# A minibinder on the helices and strands of a NIPSNAP protein

The surface covered by this binder joined helices and β-strands, with aromatic and aliphatic side chains lying among charged ones. It belonged to a NIPSNAP domain-containing protein from Pedobacter cryoconitis. Every structure and outcome described here was computed, and none was measured.

Target sequence: MITCHLKYIIDPYQVPAFEAYGKKWIQIVNRLGGQHHGYFMPGEGANNIAFALFSFPSLTDYEYYRNQLLTDAESIETFKAAEQNKCIISYERTFVRPVFE

Starting minibinder, 92 residues: SEYFALFFGGDYEGAVKVAKKNLKKYKKEPKSKEELARYTLFAYENLWELYQWYLNDKKKAKKVKKAAKKLKKELKKEGYPAYDYSAGFLAQ

The predicted pose of the binder on its target:
Amino acid sequence: MITCHLKYIIDPYQVPAFEAYGKKWIQIVNRLGGQHHGYFMPGEGANNIAFALFSFPSLTDYEYYRNQLLTDAESIETFKAAEQNKCIISYERTFVRPVFE
Amino acid sequence: SEYFALFFGGDYEGAVKVAKKNLKKYKKEPKSKEELARYTLFAYENLWELYQWYLNDKKKAKKVKKAAKKLKKELKKEGYPAYDYSAGFLAQ
């Protein structure tokens, strides 16, 4: 299982735009064979840090997903919106080993 | 793919070599100008993440980010506005 962790530094004046971005990605990841675990918006503390987590069953499934982003219209539109509203300042993508029990 | 196998194997220098090889390969394949641009920026994003977070080479990361911005500006001038929006440095 491949589990992706994303840390975002976002523009605090663009939090609603970033939330819409995350809602789109939850749907896109699930449609393209993943399991999205959610976006985690700023609550208490820093007003500009958000997280996301999602998983794929295998490296092969993750590679398929990443390649589909090159041609998937909804993915392209979602990237376009975030580029236009500049809600994302930076990101760090890491891969983690989940533990549940 | 060769890129992700190297990346998940921890061979980040090898992953850089493959990403650069893919950039040259894309220019030889029959693609629309818009498709070639998306694939090129995908490879630039991979290189940027490698240099920025895995190899800790901020000079090369900055150079790759500048190259991506230059390509975006060129495509915007040529009338490919969808391309301005589809590219990299935005994680999902």

Each mutant was made from, and compared with, the best design up to that point, called the current lead. Mutations were carried forward only where stated.

## Around target Arg66 and Tyr91

N46L replaced an asparagine in the binder's third helix that hydrogen-bonded to target Arg66. The calculation favored the mutant, which became the current lead. Leu46 only grazed Arg66, but binder Glu45 gained a salt bridge to it, while binder Gln92 lost a hydrogen bond to target Tyr65. Removing the amide may have freed the arginine for a charged partner.

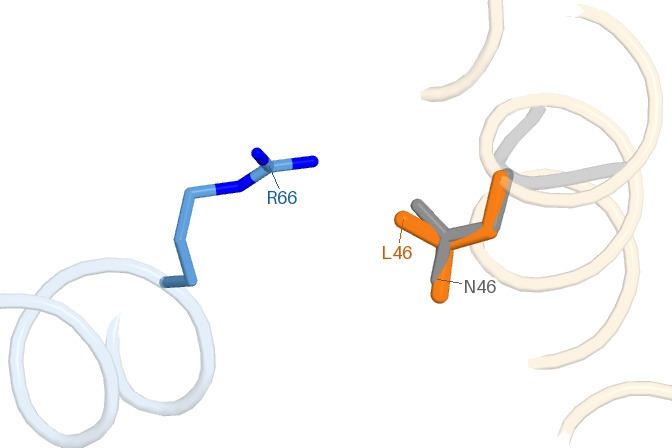
N46L is shown with the old side chain in gray, the new one in orange and target Arg66 in blue. Dashes in these pictures mark polar contacts in a single prediction; the discussion ignores those that don't recur across predictions.

F4Y/F7D/D84E altered the first helix, where Phe4 contacted target Tyr62, Glu63 and Arg66 and Phe7 lay against target Phe95, and the C-terminal loop, where Asp84 touched target Lys80. A large predicted loss followed. The binder shifted: Tyr4 also reached target Leu59 and Glu84 formed a salt bridge with Lys80, but Asp7 had no lasting partner. Losing the aromatic pairing with Phe95 may have outweighed the additions.

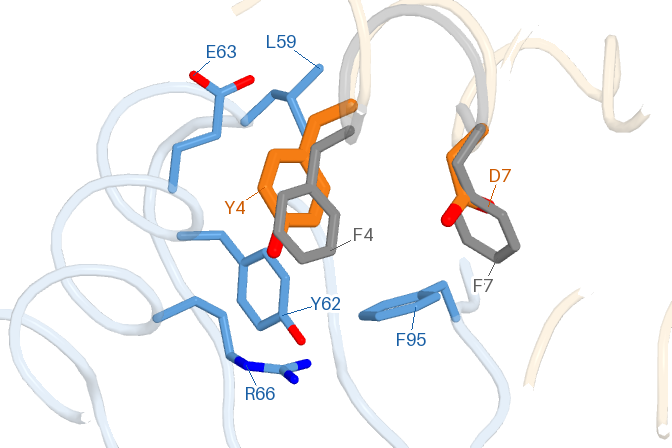
F4Y and F7D are shown with target Leu59, Tyr62, Glu63, Arg66 and Phe95.

In Y39F/L90P/A91R, Tyr39 had touched target Leu70, and Leu90 target Ala82, Glu83 and Ile88; the backbone of Ala91 had hydrogen-bonded to target Tyr8 and Tyr21. This was a much poorer predicted binder, with no reliable placement. Proline restricts a backbone and arginine needs far more room than alanine, so either could have dislodged the loop.

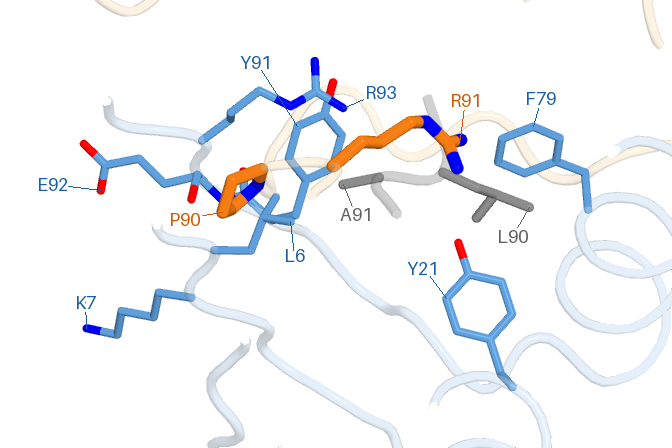
A91R and L90P are overlaid on the earlier pose near target Leu6, Tyr21, Phe79 and Tyr91.

F42A removed a third-helix ring that rested on target Arg66 and Leu70. The calculation disfavored it. Alanine scarcely reached Leu70, and the salt bridge from binder Glu45 to Arg66 disappeared. The ring probably both covered nonpolar surface and helped position the arginine.

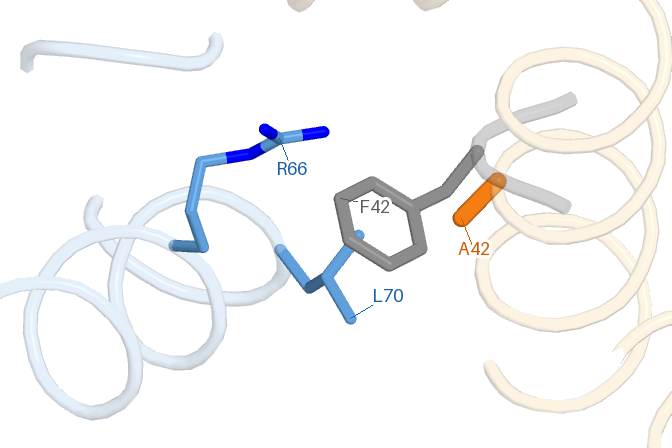
F42A is shown beside target Arg66 and Leu70.

W48F/E49Y/Y83K changed two third-helix residues lying against target Tyr91, of which Glu49 also hydrogen-bonded to it and paired with target Arg93. Loop residue Tyr83 had touched target Glu83 and Gln84. The predicted loss was large, and no dependable binding arrangement emerged. Tyrosine cannot supply glutamate's charge, which offered one explanation, though the three mutations were not separated.

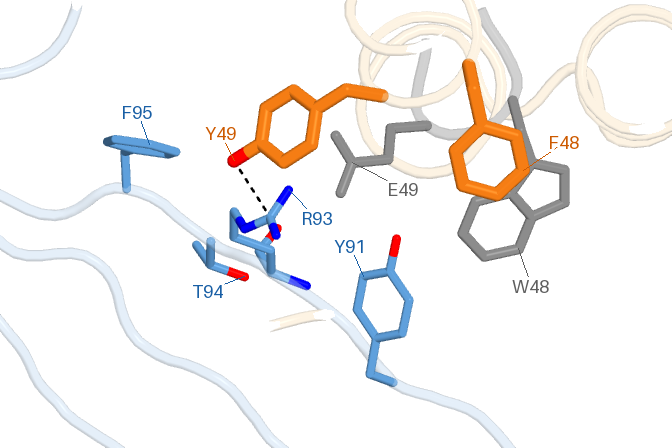
E49Y and W48F appear with target Tyr91, Arg93, Thr94 and Phe95.

E2S/W53M/K65L replaced Trp53, which lay against target Glu92, and two residues without stable target contacts, Glu2 in the first helix and Lys65 in the fourth. It brought a predicted gain and became the current lead. In a shifted pose, Ser2 hydrogen-bonded to target Glu63, Met53 still touched Glu92, and Leu65 had no regular partner. The new bond may have helped, but binder Trp48 and Glu49 lost their packing against target Tyr91, so the contacts gave no simple explanation.

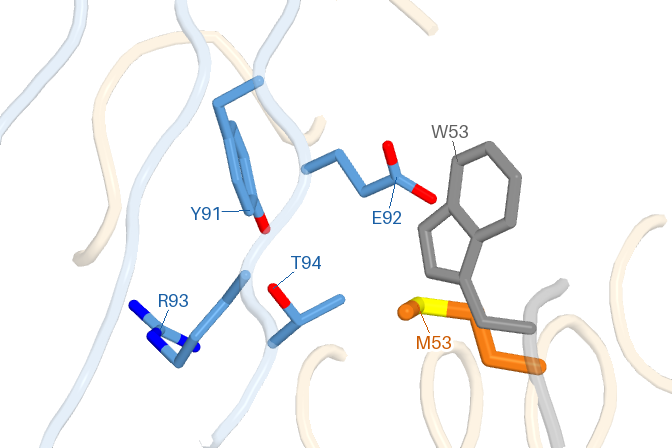
W53M is shown beside target Tyr91, Glu92, Arg93 and Thr94.

## Target Leu70, Phe79 and Arg93

Y85H exchanged a loop tyrosine that rested on target Phe79. The prediction was essentially unchanged, and the current lead stayed. His85 touched target Leu69 and Leu70 as well as Phe79, and binder Trp48 and Glu49 settled back against target Tyr91. Binder Lys76, however, approached target Lys86, and repulsion may have offset the added contacts.

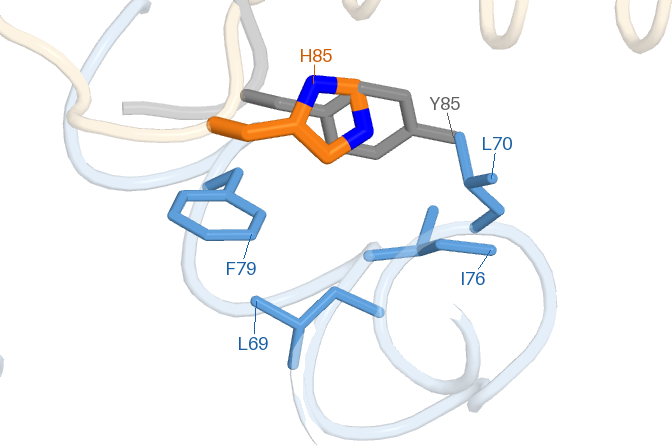
Y85H appears among target Leu69, Leu70, Ile76 and Phe79.

F42L/E49K/Q92R changed the ring on target Arg66 and Leu70, the acid paired with target Arg93, and the terminal glutamine beside target Ser90. It was strongly disfavored by the calculation, which could not place the binder with confidence. Putting a positive lysine opposite Arg93 was a plausible cause, though the other mutations may have contributed.

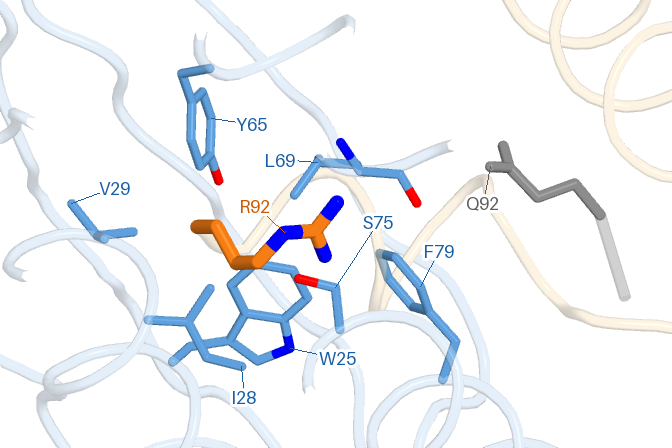
Q92R is overlaid on the earlier pose near target Trp25, Tyr65, Leu69 and Phe79.

E49V changed only the glutamate that formed the salt bridge with target Arg93. This alone produced a large predicted loss and left the pose unresolved. Valine is short, uncharged and less suited to a helix. Because the mutants carrying tyrosine or lysine here fared similarly, the missing carboxylate was the likeliest common cause.

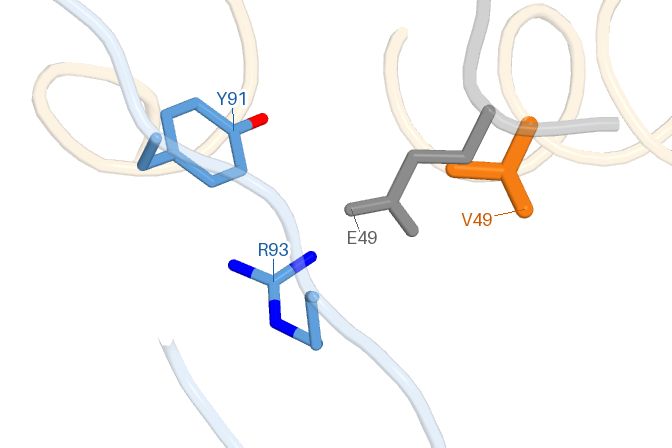
E49V is shown with target Tyr91 and Arg93.

In E45L/Y85A/S86R, Glu45 had hydrogen-bonded to target Tyr91 and paired with target Arg93, while Tyr85 and, marginally, Ser86 had touched target Phe79. The result was a far poorer predicted binder. The pose moved, with Leu45 on target Leu70, Arg86 paired with target Glu83 and Ala85 out of steady contact. The first helix lost contacts too, suggesting that the new interactions came at the expense of the overall fit.

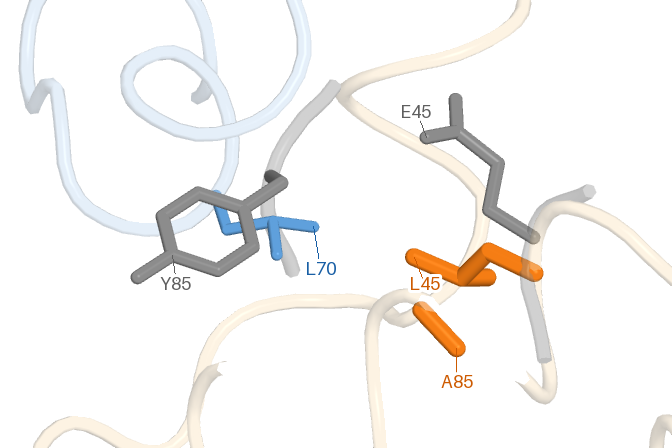
Y85A and E45L appear near target Leu70, with the old binder overlaid on the new pose.

F42A/Y85R/A91K removed the rings that lay on target Arg66 and Leu70 and on target Phe79, and replaced an alanine that brushed target Ile89. The calculation disfavored the combination. Ala42 again hardly reached Leu70, Arg85 kept contact with Phe79 but sat near the like charge of Arg66, and Lys91 hydrogen-bonded to the backbone of target Ile88. F42A had been disfavored alone and may have explained much of this result.

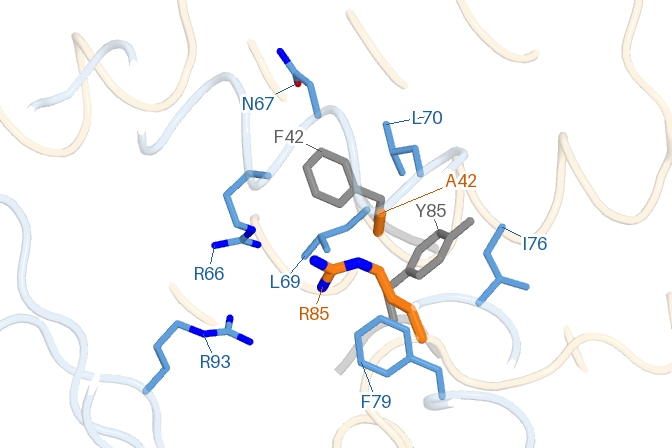
Y85R and F42A are shown with target residues including Arg66, Leu70 and Phe79.

R38E reversed the charge of a third-helix arginine that hydrogen-bonded to the backbone of target Leu70 and lay along target Ile76. The predicted loss was large. Glu38 made only glancing contact with Leu70. Glutamate is shorter and cannot donate a hydrogen bond to a backbone carbonyl, so it probably could fill neither role.

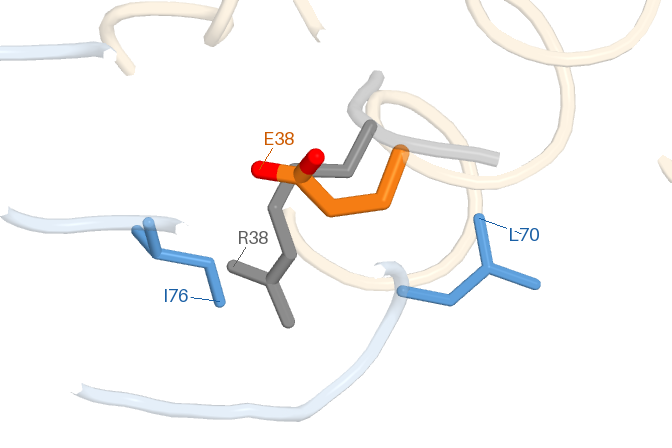
R38E is shown beside target Leu70 and Ile76.

## The binder's C-terminal loop and first helix

A5L/A87F/G88L enlarged three small residues. Ala87 had nestled against target Tyr21 and Phe79, whereas Ala5 had grazed target Leu59, and Gly88 target Ile88, Ile89 and Tyr91. The calculation strongly disfavored the mutant. Leu5 rested on Leu59, the Phe87 backbone bonded to Tyr91 and Leu88 brushed Phe79, but the binder shifted and its Lys72 lost a salt bridge to target Glu83. The loop may have lacked room for the extra bulk.

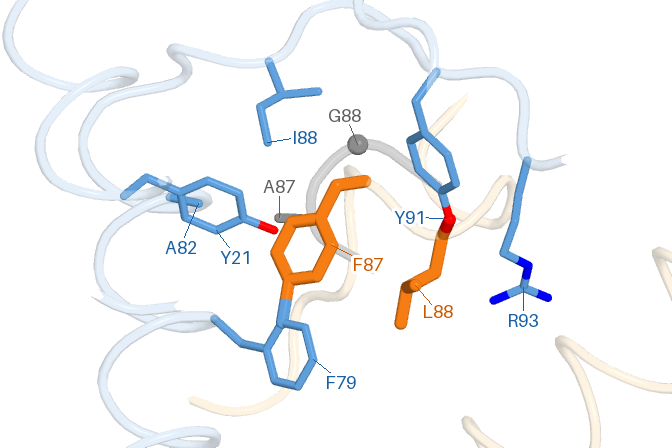
A87F and G88L appear with target residues including Tyr21, Phe79, Ile88 and Tyr91.

F89L replaced a loop phenylalanine lying against target Tyr91. It gave a poorer predicted binder. Leu89 contacted target Phe79 instead, suggesting that the aromatic ring had helped hold this stretch against the strand.

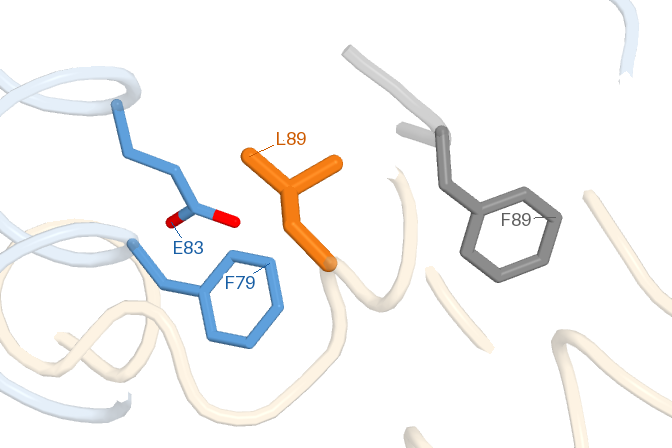
F89L appears near target Phe79 and Glu83, with the old binder overlaid on the new pose.

S2A/A87L/A91K altered the serine bonded to target Glu63, the alanine against target Tyr21 and Phe79, and the alanine near target Ile89. A large predicted loss resulted. Ala2 made no lasting contact, although the backbone of binder Ser1 bonded to Glu63. Leu87 only skimmed Phe79, as Lys91 did target Glu83 and Ile88. Crowding at binder position 87 was again a possible cause.

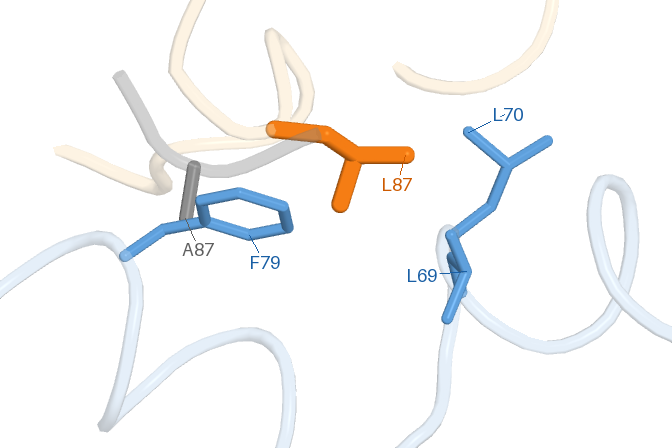
A87L appears near target Leu69, Leu70 and Phe79, with the old binder overlaid on the new pose.

F4E/F8M/R38L replaced two first-helix rings, Phe4 on target Tyr62, Glu63 and Arg66 and Phe8 on target Ile2, Leu59, Tyr62 and Phe95, plus the arginine contacting target Leu70 and Ile76. This was a much poorer predicted binder, without a trustworthy pose. Stripping aromatic cover, placing an acid near Glu63 and removing a hydrogen-bond donor could all have mattered.

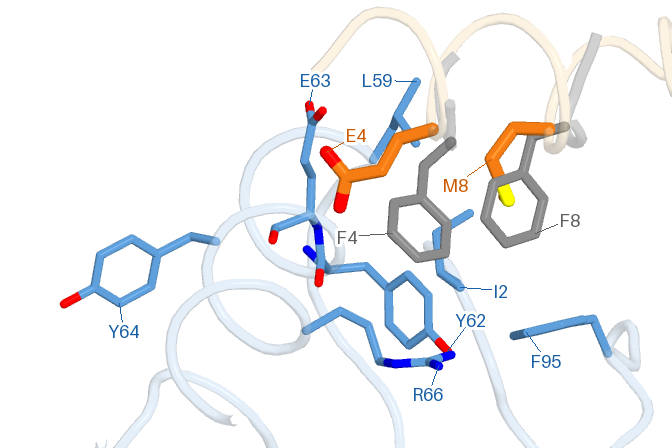
F4E and F8M are overlaid on the earlier pose near target Ile2, Leu59, Tyr62, Glu63 and Phe95.

F8W/E49L/Y54D changed Phe8 in that same nonpolar patch, the glutamate paired with target Arg93, and a tyrosine lightly touching target Arg93 and Phe95. It was heavily disfavored by the calculation, and its placement was uncertain. Losing Glu49 may have sufficed, so little could be concluded about tryptophan at binder position 8.

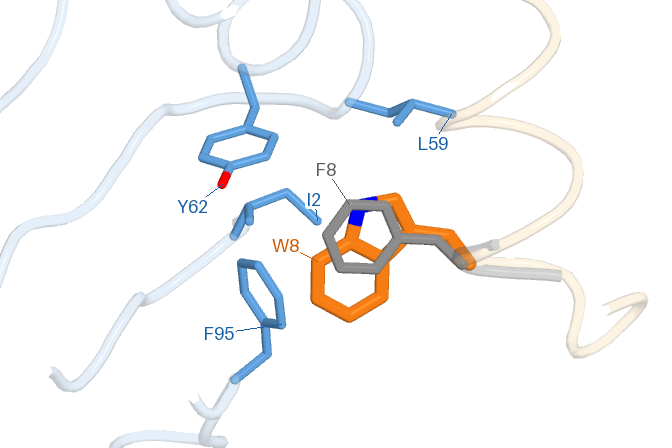
F8W is overlaid on the earlier pose among target Ile2, Leu59, Tyr62 and Phe95.

Y80V/Y85H/A87G altered three loop residues: Tyr80 had no stable partner, Tyr85 touched target Phe79, and Ala87 touched target Tyr21 and Phe79. The mutant was a better predicted binder and became the current lead. Val80 still had no steady contact, His85 lay on target Leu70 and Phe79, and Gly87 sat lightly against target Tyr21, Phe79, Ala82 and Ile88. Binder Trp48 and Glu49 regained their packing against target Tyr91. Since Y85H alone had been neutral, the gain presumably required Y80V or A87G, perhaps by letting the loop settle differently.

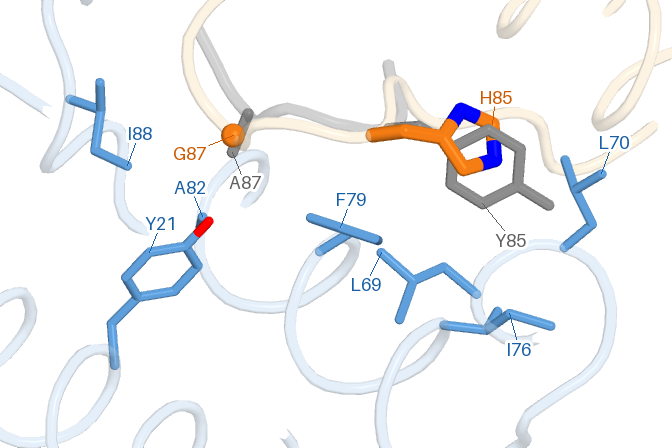
Y85H and A87G appear with target residues including Tyr21, Leu70, Phe79, Ala82 and Ile88.

## The whole interface

The best design carried E2S/N46L/W53M/K65L/Y80V/Y85H/A87G and was a far better predicted binder than the starting one.

Final sequence: SSYFALFFGGDYEGAVKVAKKNLKKYKKEPKSKEELARYTLFAYELLWELYQMYLNDKKKAKKVLKAAKKLKKELKKEGVPAYDHSGGFLAQ

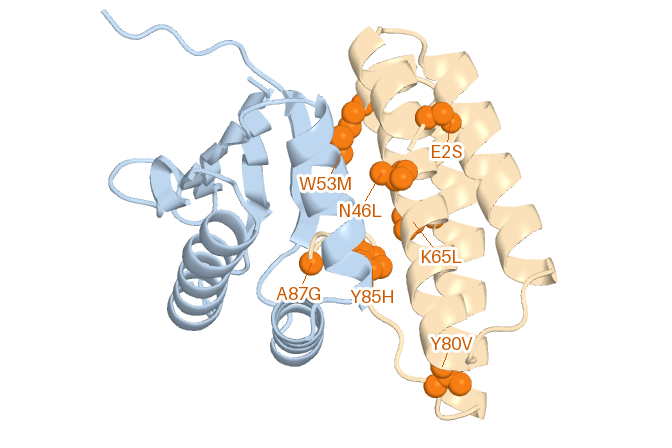
The final complex is shown with the target in pale blue, the binder in pale orange and side chains that differ from the start as orange spheres.

The predictions most clearly favored keeping four binder residues, each tested alone. These were an acid at position 49 facing target Arg93 and Tyr91, a long hydrogen-bond donor at 38 reaching the target Leu70 backbone, an aromatic ring at 42 over target Arg66 and Leu70, and another ring at 89. Replacing either of the first two cost the most.

With less certainty, because the evidence came from combined mutations, they favored phenylalanines at binder positions 4, 7 and 8 over the patch around target Tyr62 and Phe95, glutamate at 45, and a very small residue at 87. Leucine was preferred to asparagine at binder position 46, so not every hydrogen bond was worth keeping. The changes to avoid, by these predictions, were removing the charge of binder Glu49, reversing that of Arg38, trimming Phe42 to alanine and, probably, crowding the C-terminal loop.